# Designing a minibinder against a sugar phosphotransferase

Our target is protein-N(Pi)-phosphohistidine--sugar phosphotransferase from Lactobacillaceae, possibly a single domain of it.

Target sequence: MDMDIFATEGQTDVKTYQDAILLAGKILLEHDAVDEAFSRACIDRETNFPTGLFLNEQLGIAIPHASSKLVKRSTISFVRLREPVSFGRMEDANQKVRCNYLFNLALADGNQHLTMLRQLMRLFPKQEFIDSISKLPIKELPEYLINQF

Starting binder: NSALNGEPTEEELRALFFLAGVAFQAYVRLREAGTLSDAEPREVLNRYLDERLDDPDMTAEEVEEFLEAAAAEVRRRR

The predicted pose of the binder on its target:
Amino acid sequence: MDMDIFATEGQTDVKTYQDAILLAGKILLEHDAVDEAFSRACIDRETNFPTGLFLNEQLGIAIPHASSKLVKRSTISFVRLREPVSFGRMEDANQKVRCNYLFNLALADGNQHLTMLRQLMRLFPKQEFIDSISKLPIKELPEYLINQF
Amino acid sequence: NSALNGEPTEEELRALFFLAGVAFQAYVRLREAGTLSDAEPREVLNRYLDERLDDPDMTAEEVEEFLEAAAAEVRRRR
Repeated sequence: MDMDIFATEGQTDVKTYQDAILLAGKILLEHDAVDEAFSRACIDRETNFPTGLFLNEQLGIAIPHASSKLVKRSTISFVRLREPVSFGRMEDANQKVRCNYLFNLALADGNQHLTMLRQLMRLFPKQEFIDSISKLPIKELPEYLINQF
Repeated sequence: NSALNGEPTEEELRALFFLAGVAFQAYVRLREAGTLSDAEPREVLNRYLDERLDDPDMTAEEVEEFLEAAAAEVRRRR
């Protein structure tokens, strides 16, 4: 899968899932990876079909995404949050999870969404992967993540 | 380009992400209970996703049935 990855640190002023998605999407828009409507579409989709995954009491990960029609170039915007942000849970929108990491997926077709879902489900259970995305300097994360996918 | 030839619809993607979430949370729960090694839950989830990627024409109902079978197999290994 041919794609770019960007990584950003989210400061303590990022408080809601909307804030987090807007931060991730700003990077995508700055690099001309998405249509201007992409972040709003991710937020609207998240409200009804949330993407938060619970791994343990101290760890949640969200993977917000939207229609491939809004994507110009397959790109992932990764955000590491200094304070976890609450997302609805992927398996039950009436429950929440505090997410430490965001993978905002801007993928050019539906099969790429499934391929990435598979890769993330392989990686998220690995403590080595979690340790790396927690500890590596933010500038090193794009190259690290490309090598994992 | 063409959405034909096995590209999932928006409804299929929604269903697949939802079911992957269900399977993932089942895996987390079973691992916490000590019924599975860390490798086994990952293999079950990956097998489910491999089946969908190998057969892009699977309906959301077929994916759901596969997930239930995978979860049942995980439970049988207690």

Every structure and outcome here is a computed prediction rather than a laboratory measurement.

## The first helix and its leading loop

We begin with three binder edits: Glu7 to Gln, Pro8 to Trp and Phe24 to Leu. In the loop, Glu7 hydrogen-bonds to target Gly110, and Pro8 touches target Gly110 and Leu114. On the first helix, Phe24 meets target Leu53, Leu55, Met121, Phe124 and Pro125. The design ranks about level with its parent, the best design so far, so we keep the starting sequence. Gln7 lets go, Trp8 hydrogen-bonds to target Asn111, and Leu24 retains the target leucines, which may be enough.

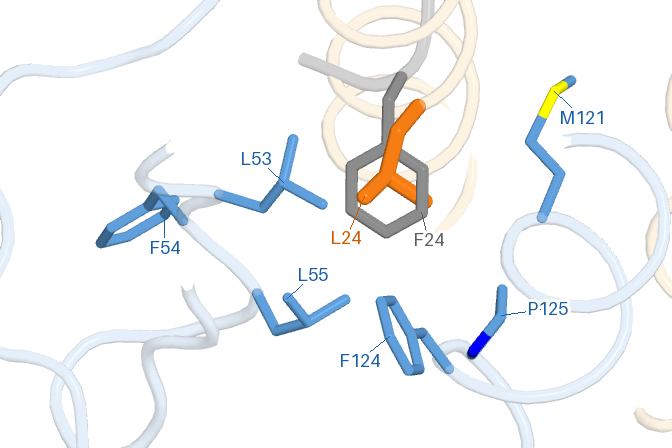
Phe24 to Leu, with the old side chain gray, the new one orange, and target residues, including Leu53 and Leu55, blue. Throughout, dashed lines are the polar contacts of just the one model drawn; the discussion ignores those that don't recur across predictions.

Now combine Phe24 to Leu with Glu10 to Ile and Arg31 to Tyr. Glu10 forms a salt bridge with target Arg45, while Arg31 only grazes target Leu55 and Pro125. This ranks far worse, and the binder cannot be placed reliably. Since Leu24 was tolerated before, suspicion falls on the other edits, perhaps the lost charge pair.

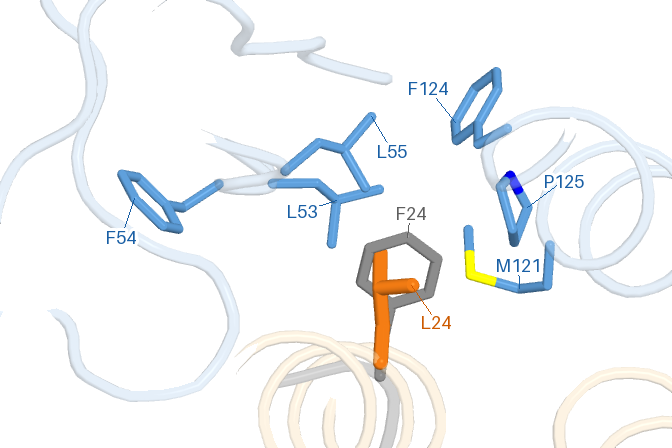
Phe24 to Leu among target Leu53, Leu55, Met121 and Phe124.

Next come Gly6 to Lys, Phe18 to Tyr and Leu49 to Trp. Gly6 brushes target Asn111, Phe18 rests on target Glu91, and Leu49, on the second helix, meets target Arg118. The ranking hardly moves. Lys6 and Tyr18 keep the same neighbors, while Trp49, for all its bulk, only skims target Met121.

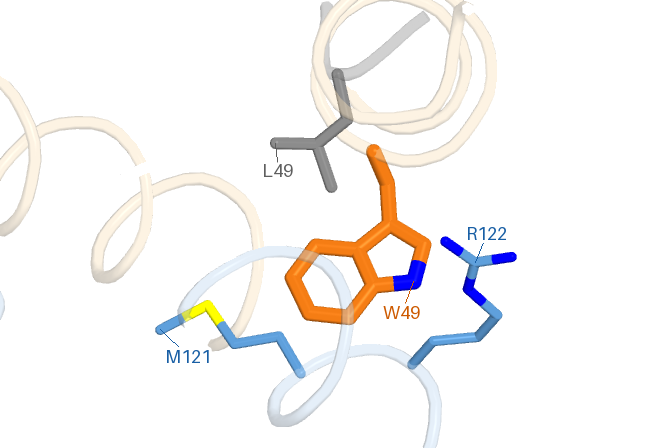
Leu49 to Trp near target Met121 and Arg122, with the old binder overlaid on the new pose.

Take Pro8 to Leu, Arg42 to Glu and Arg75 to Leu. Pro8 touches target Gly110 and Leu114, Arg42 lies against target Arg122, and Arg75, on the third helix, has no lasting partner. We get much the same rank. Leu8 keeps Gly110, and Glu42 touches Arg122 without a salt bridge, perhaps why reversing the charge brings no evident gain.

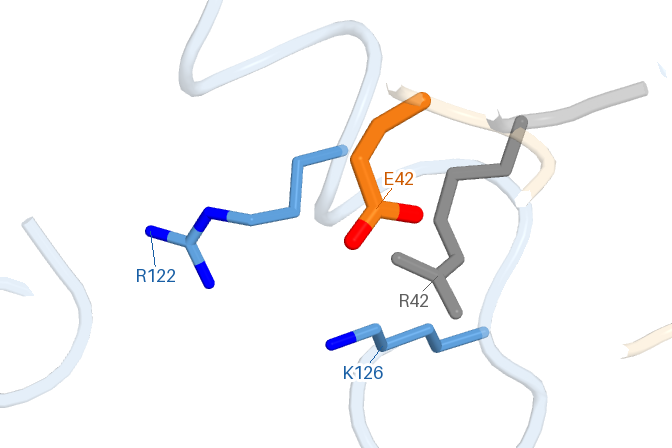
Arg42 to Glu beside target Arg122 and Lys126.

At that same loop position we try Pro8 to His, alongside Tyr27 to Phe and Arg52 to Phe. Tyr27 leans on target Pro125; Arg52 holds nothing steadily. Again the design ranks with the parent. His8 keeps target Leu114 and Phe27 keeps Pro125, suggesting that the tyrosine hydroxyl is dispensable.

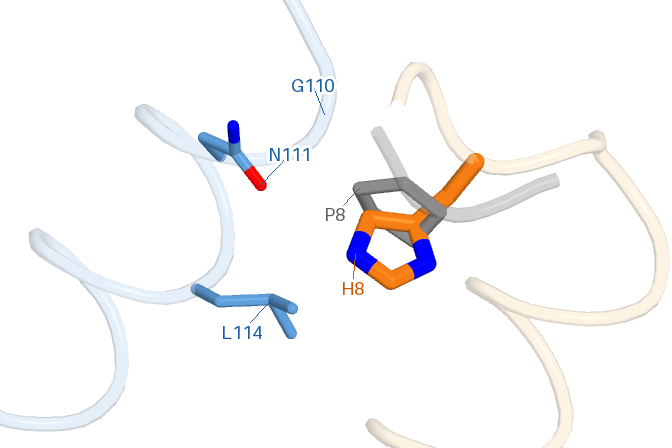
Pro8 to His near target Gly110, Asn111 and Leu114.

## The central face and its edges

What about Leu13 to Met, Phe17 to Val and Phe24 to Tyr? Leu13 touches target His113 and Leu114, Phe17 nestles among target Ile63, His65, Met90, His113 and Leu117, and Phe24 fills its hydrophobic patch. The rank is essentially unchanged. Met13 keeps only His113 and Val17 only Met90, but Tyr24 preserves the ring's contacts. A new salt bridge from binder Asp50 to target Arg122 may help compensate.

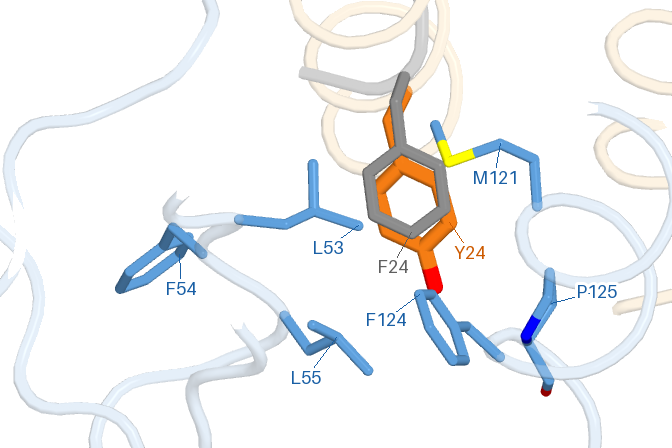
Phe24 to Tyr among target Leu53, Leu55, Met121 and Phe124.

Consider Glu10 to Leu, Gly21 to Glu and Arg52 to Ile. Glu10 pairs with target Arg45, Gly21 lies just within reach of target Leu53, Met90 and Glu91, and Arg52 is free. The result ranks far worse, with no dependable pose. Plausibly, a glutamate at position 21 crowds the interface and repels Glu91, compounding the loss of Glu10.

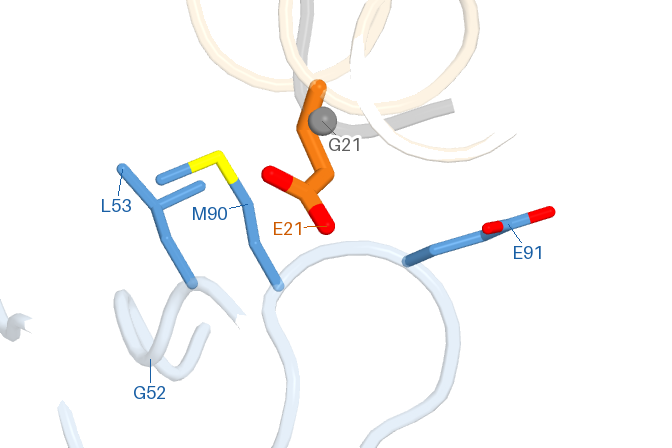
Gly21 to Glu facing target Leu53, Met90 and Glu91.

Then we have Leu13 to Ile, Leu49 to Val and Asp50 to Pro. Leu13 sits on target His113 and Leu114; the others engage target Arg118, Asp50 through a salt bridge. It is roughly a tie. Ile13 touches target Gly110 and His113, while Val49 and Pro50 disengage, so those second-helix contacts look expendable. Notice that binder Glu10 trades target Arg45 for a hydrogen bond to target Ser67.

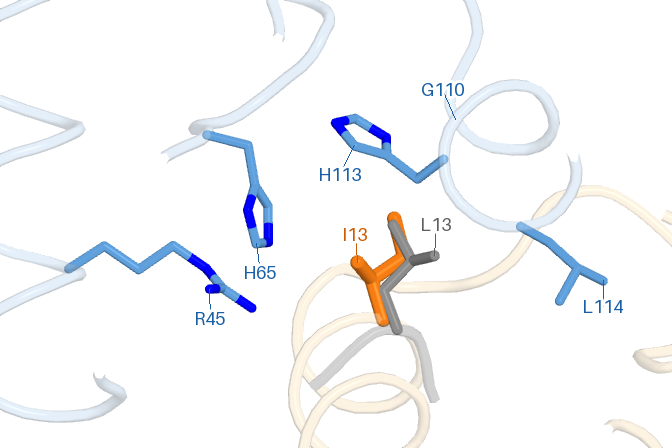
Leu13 to Ile near target Gly110, His113 and Leu114.

Pro8 to Thr, Glu10 to Leu and Asp50 to Glu alter the loop contact with target Gly110 and Leu114 and the salt bridges to target Arg45 and Arg118. This design ranks worse. The binder shifts, Thr8 and Glu50 lose hold, and Leu10 rests on target Ser67. Positions 8 and 50 have tolerated edits, so the likelier cause is leucine's inability to make Glu10's polar bonds.

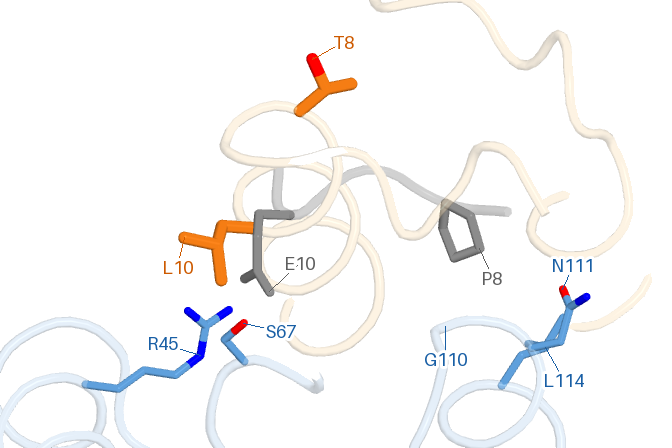
Glu10 to Leu and Pro8 to Thr, with target Arg45, Ser67 and Gly110.

Further along the first helix are Val22 to Asn, Phe24 to Leu and Tyr27 to Trp. The old residues touch the target's Glu91, hydrophobic patch and Pro125, respectively. Little changes in rank. Asn22 barely reaches Glu91, Leu24 holds target Leu53 and Leu55, and Trp27 stays on Pro125. This end seems to accept hydrophobic side chains of several sizes.

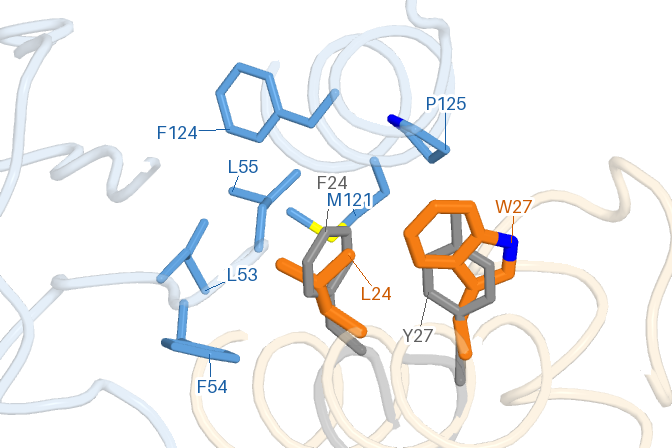
Phe24 to Leu and Tyr27 to Trp, with target Leu53, Leu55 and Pro125.

Now try Phe18 to Trp, Asp50 to Asn and Leu53 to Pro. Phe18 touches target Glu91, Asp50 pairs with target Arg118, and the binder's Leu53, in a loop, meets target Leu114 and Arg118. The design ranks alongside the parent. Trp18 adds a hydrogen bond to Glu91's backbone while Asn50 and Pro53 detach, so the effects may be small or may cancel.

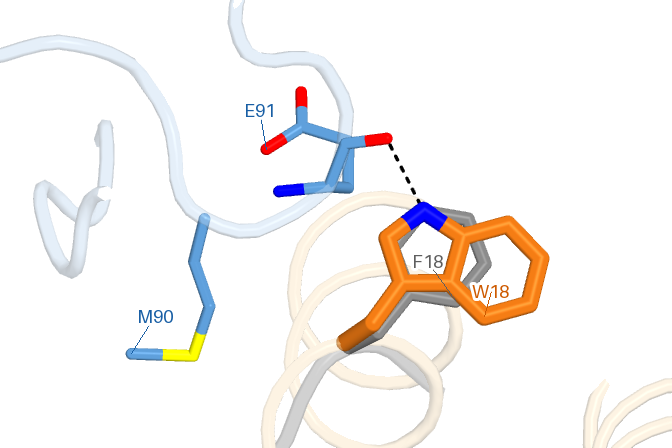
Phe18 to Trp beside target Met90 and Glu91.

Here are Glu7 to Arg, Phe17 to Leu and Leu49 to Asp. Glu7 sits near the like-charged target Asp109, Phe17 occupies the pocket around target His65, and Leu49 touches target Arg118. This one ranks far worse. No trustworthy pose emerges, so contacts cannot explain it, though a charge replacing Leu49 might disturb the binder's own packing.

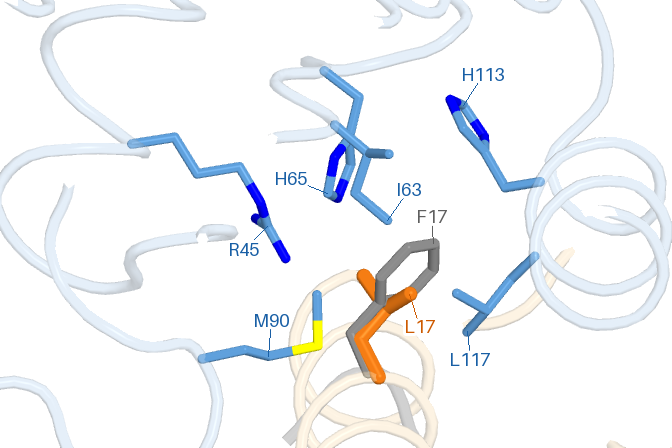
Phe17 to Leu among target Ile63, His65, Met90 and Leu117.

With Glu10 to Ser, Gly21 to His and Val22 to Lys, we edit the partner of target Arg45 and two neighbors of target Glu91. The design ranks far below the parent, and its placement is uncertain. Once more, losing Glu10 coincides with bulk at position 21; either could be responsible, and Lys22 may contribute.

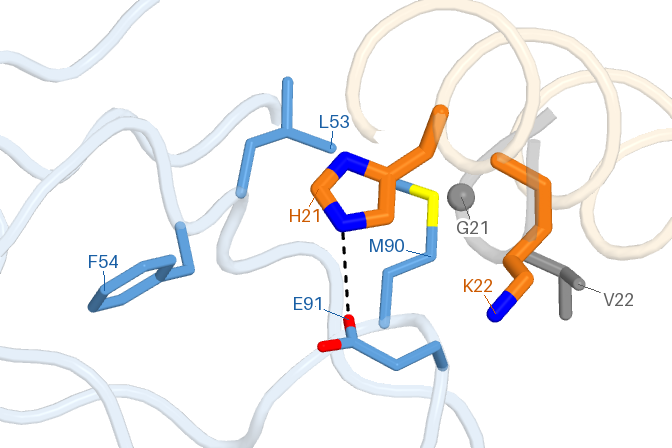
Gly21 to His and Val22 to Lys near target Leu53, Met90 and Glu91.

Next are Arg14 to Asp, Tyr27 to Met and Val28 to Arg. Arg14 lies on target Phe49, Tyr27 on target Pro125, and Val28 on target Phe54 and Leu55. This design ranks better, and all three edits pass into the new parent. Asp14 keeps Phe49 and gains a salt bridge to target Arg45. Met27 loses steady contact, while Arg28 keeps valine's partners but approaches the like-charged target Arg89. The new charge pair is the most appealing explanation, although it is not tested alone.

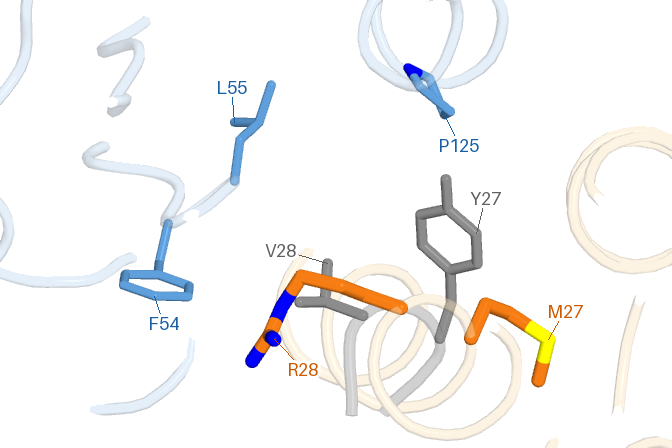
Val28 to Arg and Tyr27 to Met, with target Phe54, Leu55 and Pro125.

## The loops and helices together

From this parent we make Glu7 to Ser, Asp50 to Glu and Leu53 to Met. Glu7 touches target Asp109 and Gly110, Asp50 pairs with target Arg118, and binder Leu53 meets target Leu114. The ranking holds steady. Glu50 and Met53 preserve those contacts, and Ser7 only skims the target, again suggesting that Glu7 is optional.

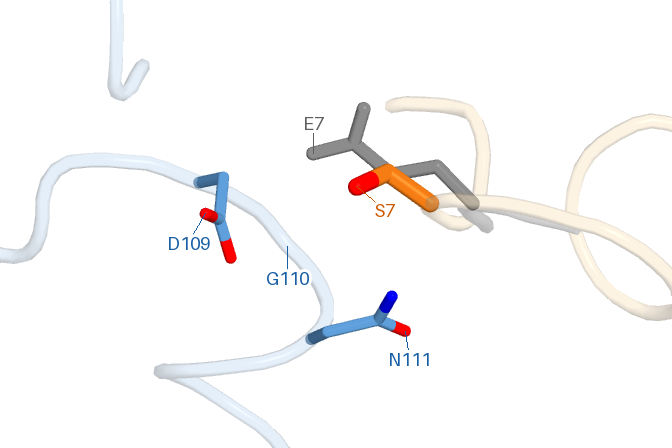
Glu7 to Ser near target Asp109, Gly110 and Asn111.

Now take Leu13 to Val, Phe17 to Leu and Gly21 to Ser. Leu13 touches target Gly110, His113 and Leu114; Phe17 touches target Ile63, His65, His113 and Leu117; Gly21 grazes target Leu53, Met90 and Glu91. The combination ranks worse. Val13 keeps only Gly110, Leu17 trades Ile63 and His113 for Met90, and Ser21 hydrogen-bonds to Glu91's backbone. Thinner packing could matter, but valine was tolerated at 17, so crowding at 21 is also plausible.

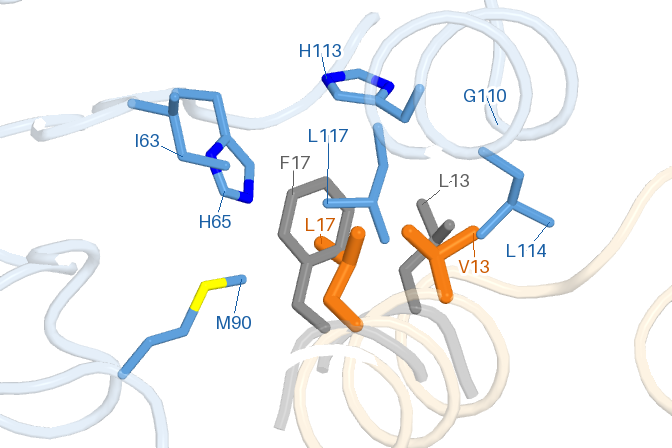
Phe17 to Leu and Leu13 to Val, with target Ile63, His65 and His113.

Arg28 to Val restores a starting residue, accompanied by Arg42 to Glu and Asp50 to Glu. Arg28 rests on target Phe54 and Leu55, Arg42 brushes target Arg122 and Lys126, and Asp50 pairs with target Arg118. We see no real change in rank. Val28 keeps the packing, Glu42 forms a salt bridge with Arg122, and Glu50 disengages. Arg28 therefore seems unnecessary for the earlier gain.

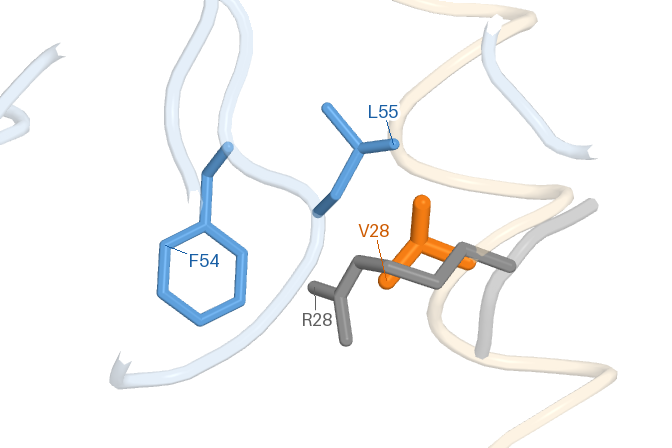
Arg28 to Val beside target Phe54 and Leu55.

Ala3 to Val, Leu19 to Gln and Glu65 to Ala fall in the leading loop, first helix and third helix, and none of the old residues steadily touches the target. The design ranks far better and becomes the parent. Val3 just reaches target Leu114, while Gln19 and Ala65 stay out of contact. Elsewhere, binder Pro8, Glu10 and Ala20 gain packing against target Asn111, Ser67 and Met121, respectively. The edited residues' contacts do not explain so large a gain; a subtle adjustment of the fold might.

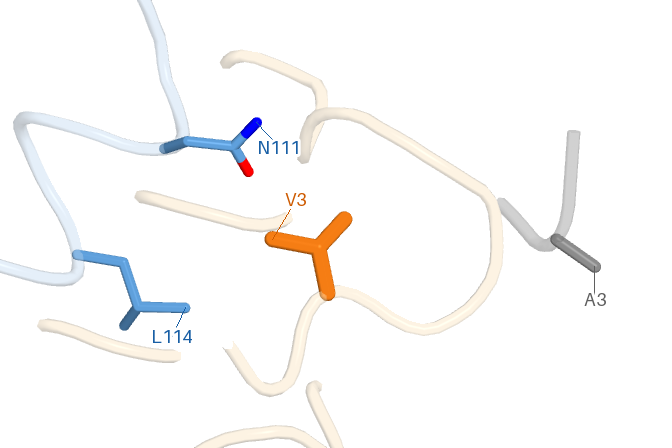
Ala3 to Val near target Asn111 and Leu114, with the old binder overlaid on the new pose.

On that parent we try Arg28 to His, Leu45 to Ser and Leu53 to Met. Arg28 touches target Phe54, Leu45 grazes target Met121 and Pro125, and binder Leu53 engages target Leu114, Leu117 and Arg118. It ranks far worse. Yet His28 adds a hydrogen bond to target Leu55's backbone, and Met53 keeps its partners. Ser45 loses only marginal contact, so perhaps the second helix needs that leucine for internal support.

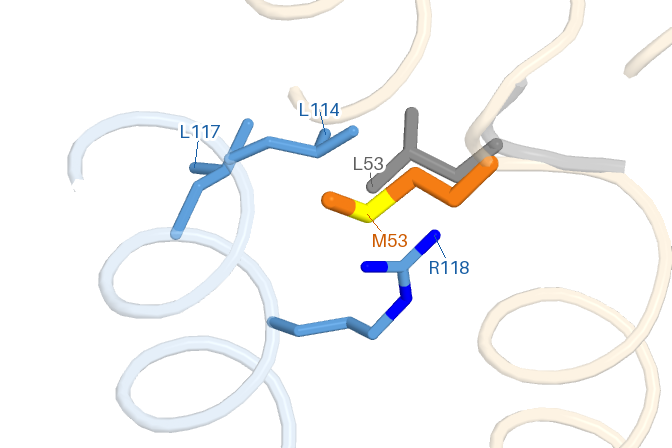
Leu53 to Met on the binder, beside target Leu114, Leu117 and Arg118.

## The whole interface

The best design carries Ala3 to Val, Arg14 to Asp, Leu19 to Gln, Tyr27 to Met, Val28 to Arg and Glu65 to Ala. It ranks far better than the start, with a confidently predicted interface.

Its sequence: NSVLNGEPTEEELDALFFQAGVAFQAMRRLREAGTLSDAEPREVLNRYLDERLDDPDMTAEEVEAFLEAAAAEVRRRR

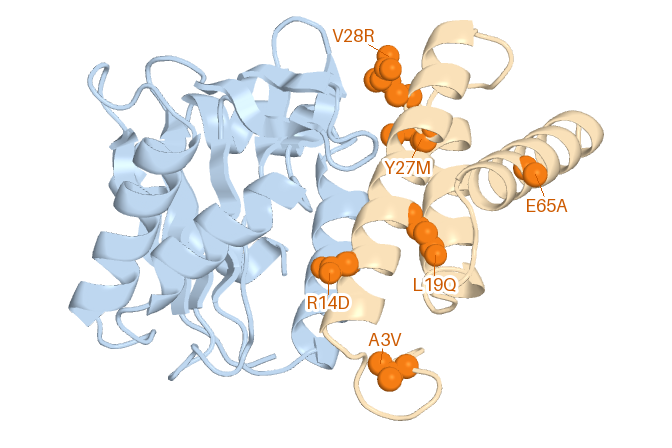
The final complex, with the target pale blue, the binder pale orange, and side chains that differ from the start as orange spheres.

So what does this target want? The predictions favor a first helix with a hydrophobic face: binder Leu13, Leu16, Phe17 and Ala20 against the target's His113, Leu114, His65 and Leu117, and an aromatic or leucine at 24 against target Leu53 and Leu55. They also favor acidic side chains at binder positions 10 and 14, where glutamate hydrogen-bonds to target Ser67 and aspartate pairs with target Arg45. Binder Val3, Gln19 and Ala65 are favored as a group, despite making almost no contact.

Binder positions 7, 8, 18, 27, 42 and 50 accept varied chemistry. The predictions argue against replacing Glu10 or enlarging Gly21, and more tentatively against leucine at 17 or polar residues at 45 and 49. Each of those edits comes with others, so each warning remains an inference.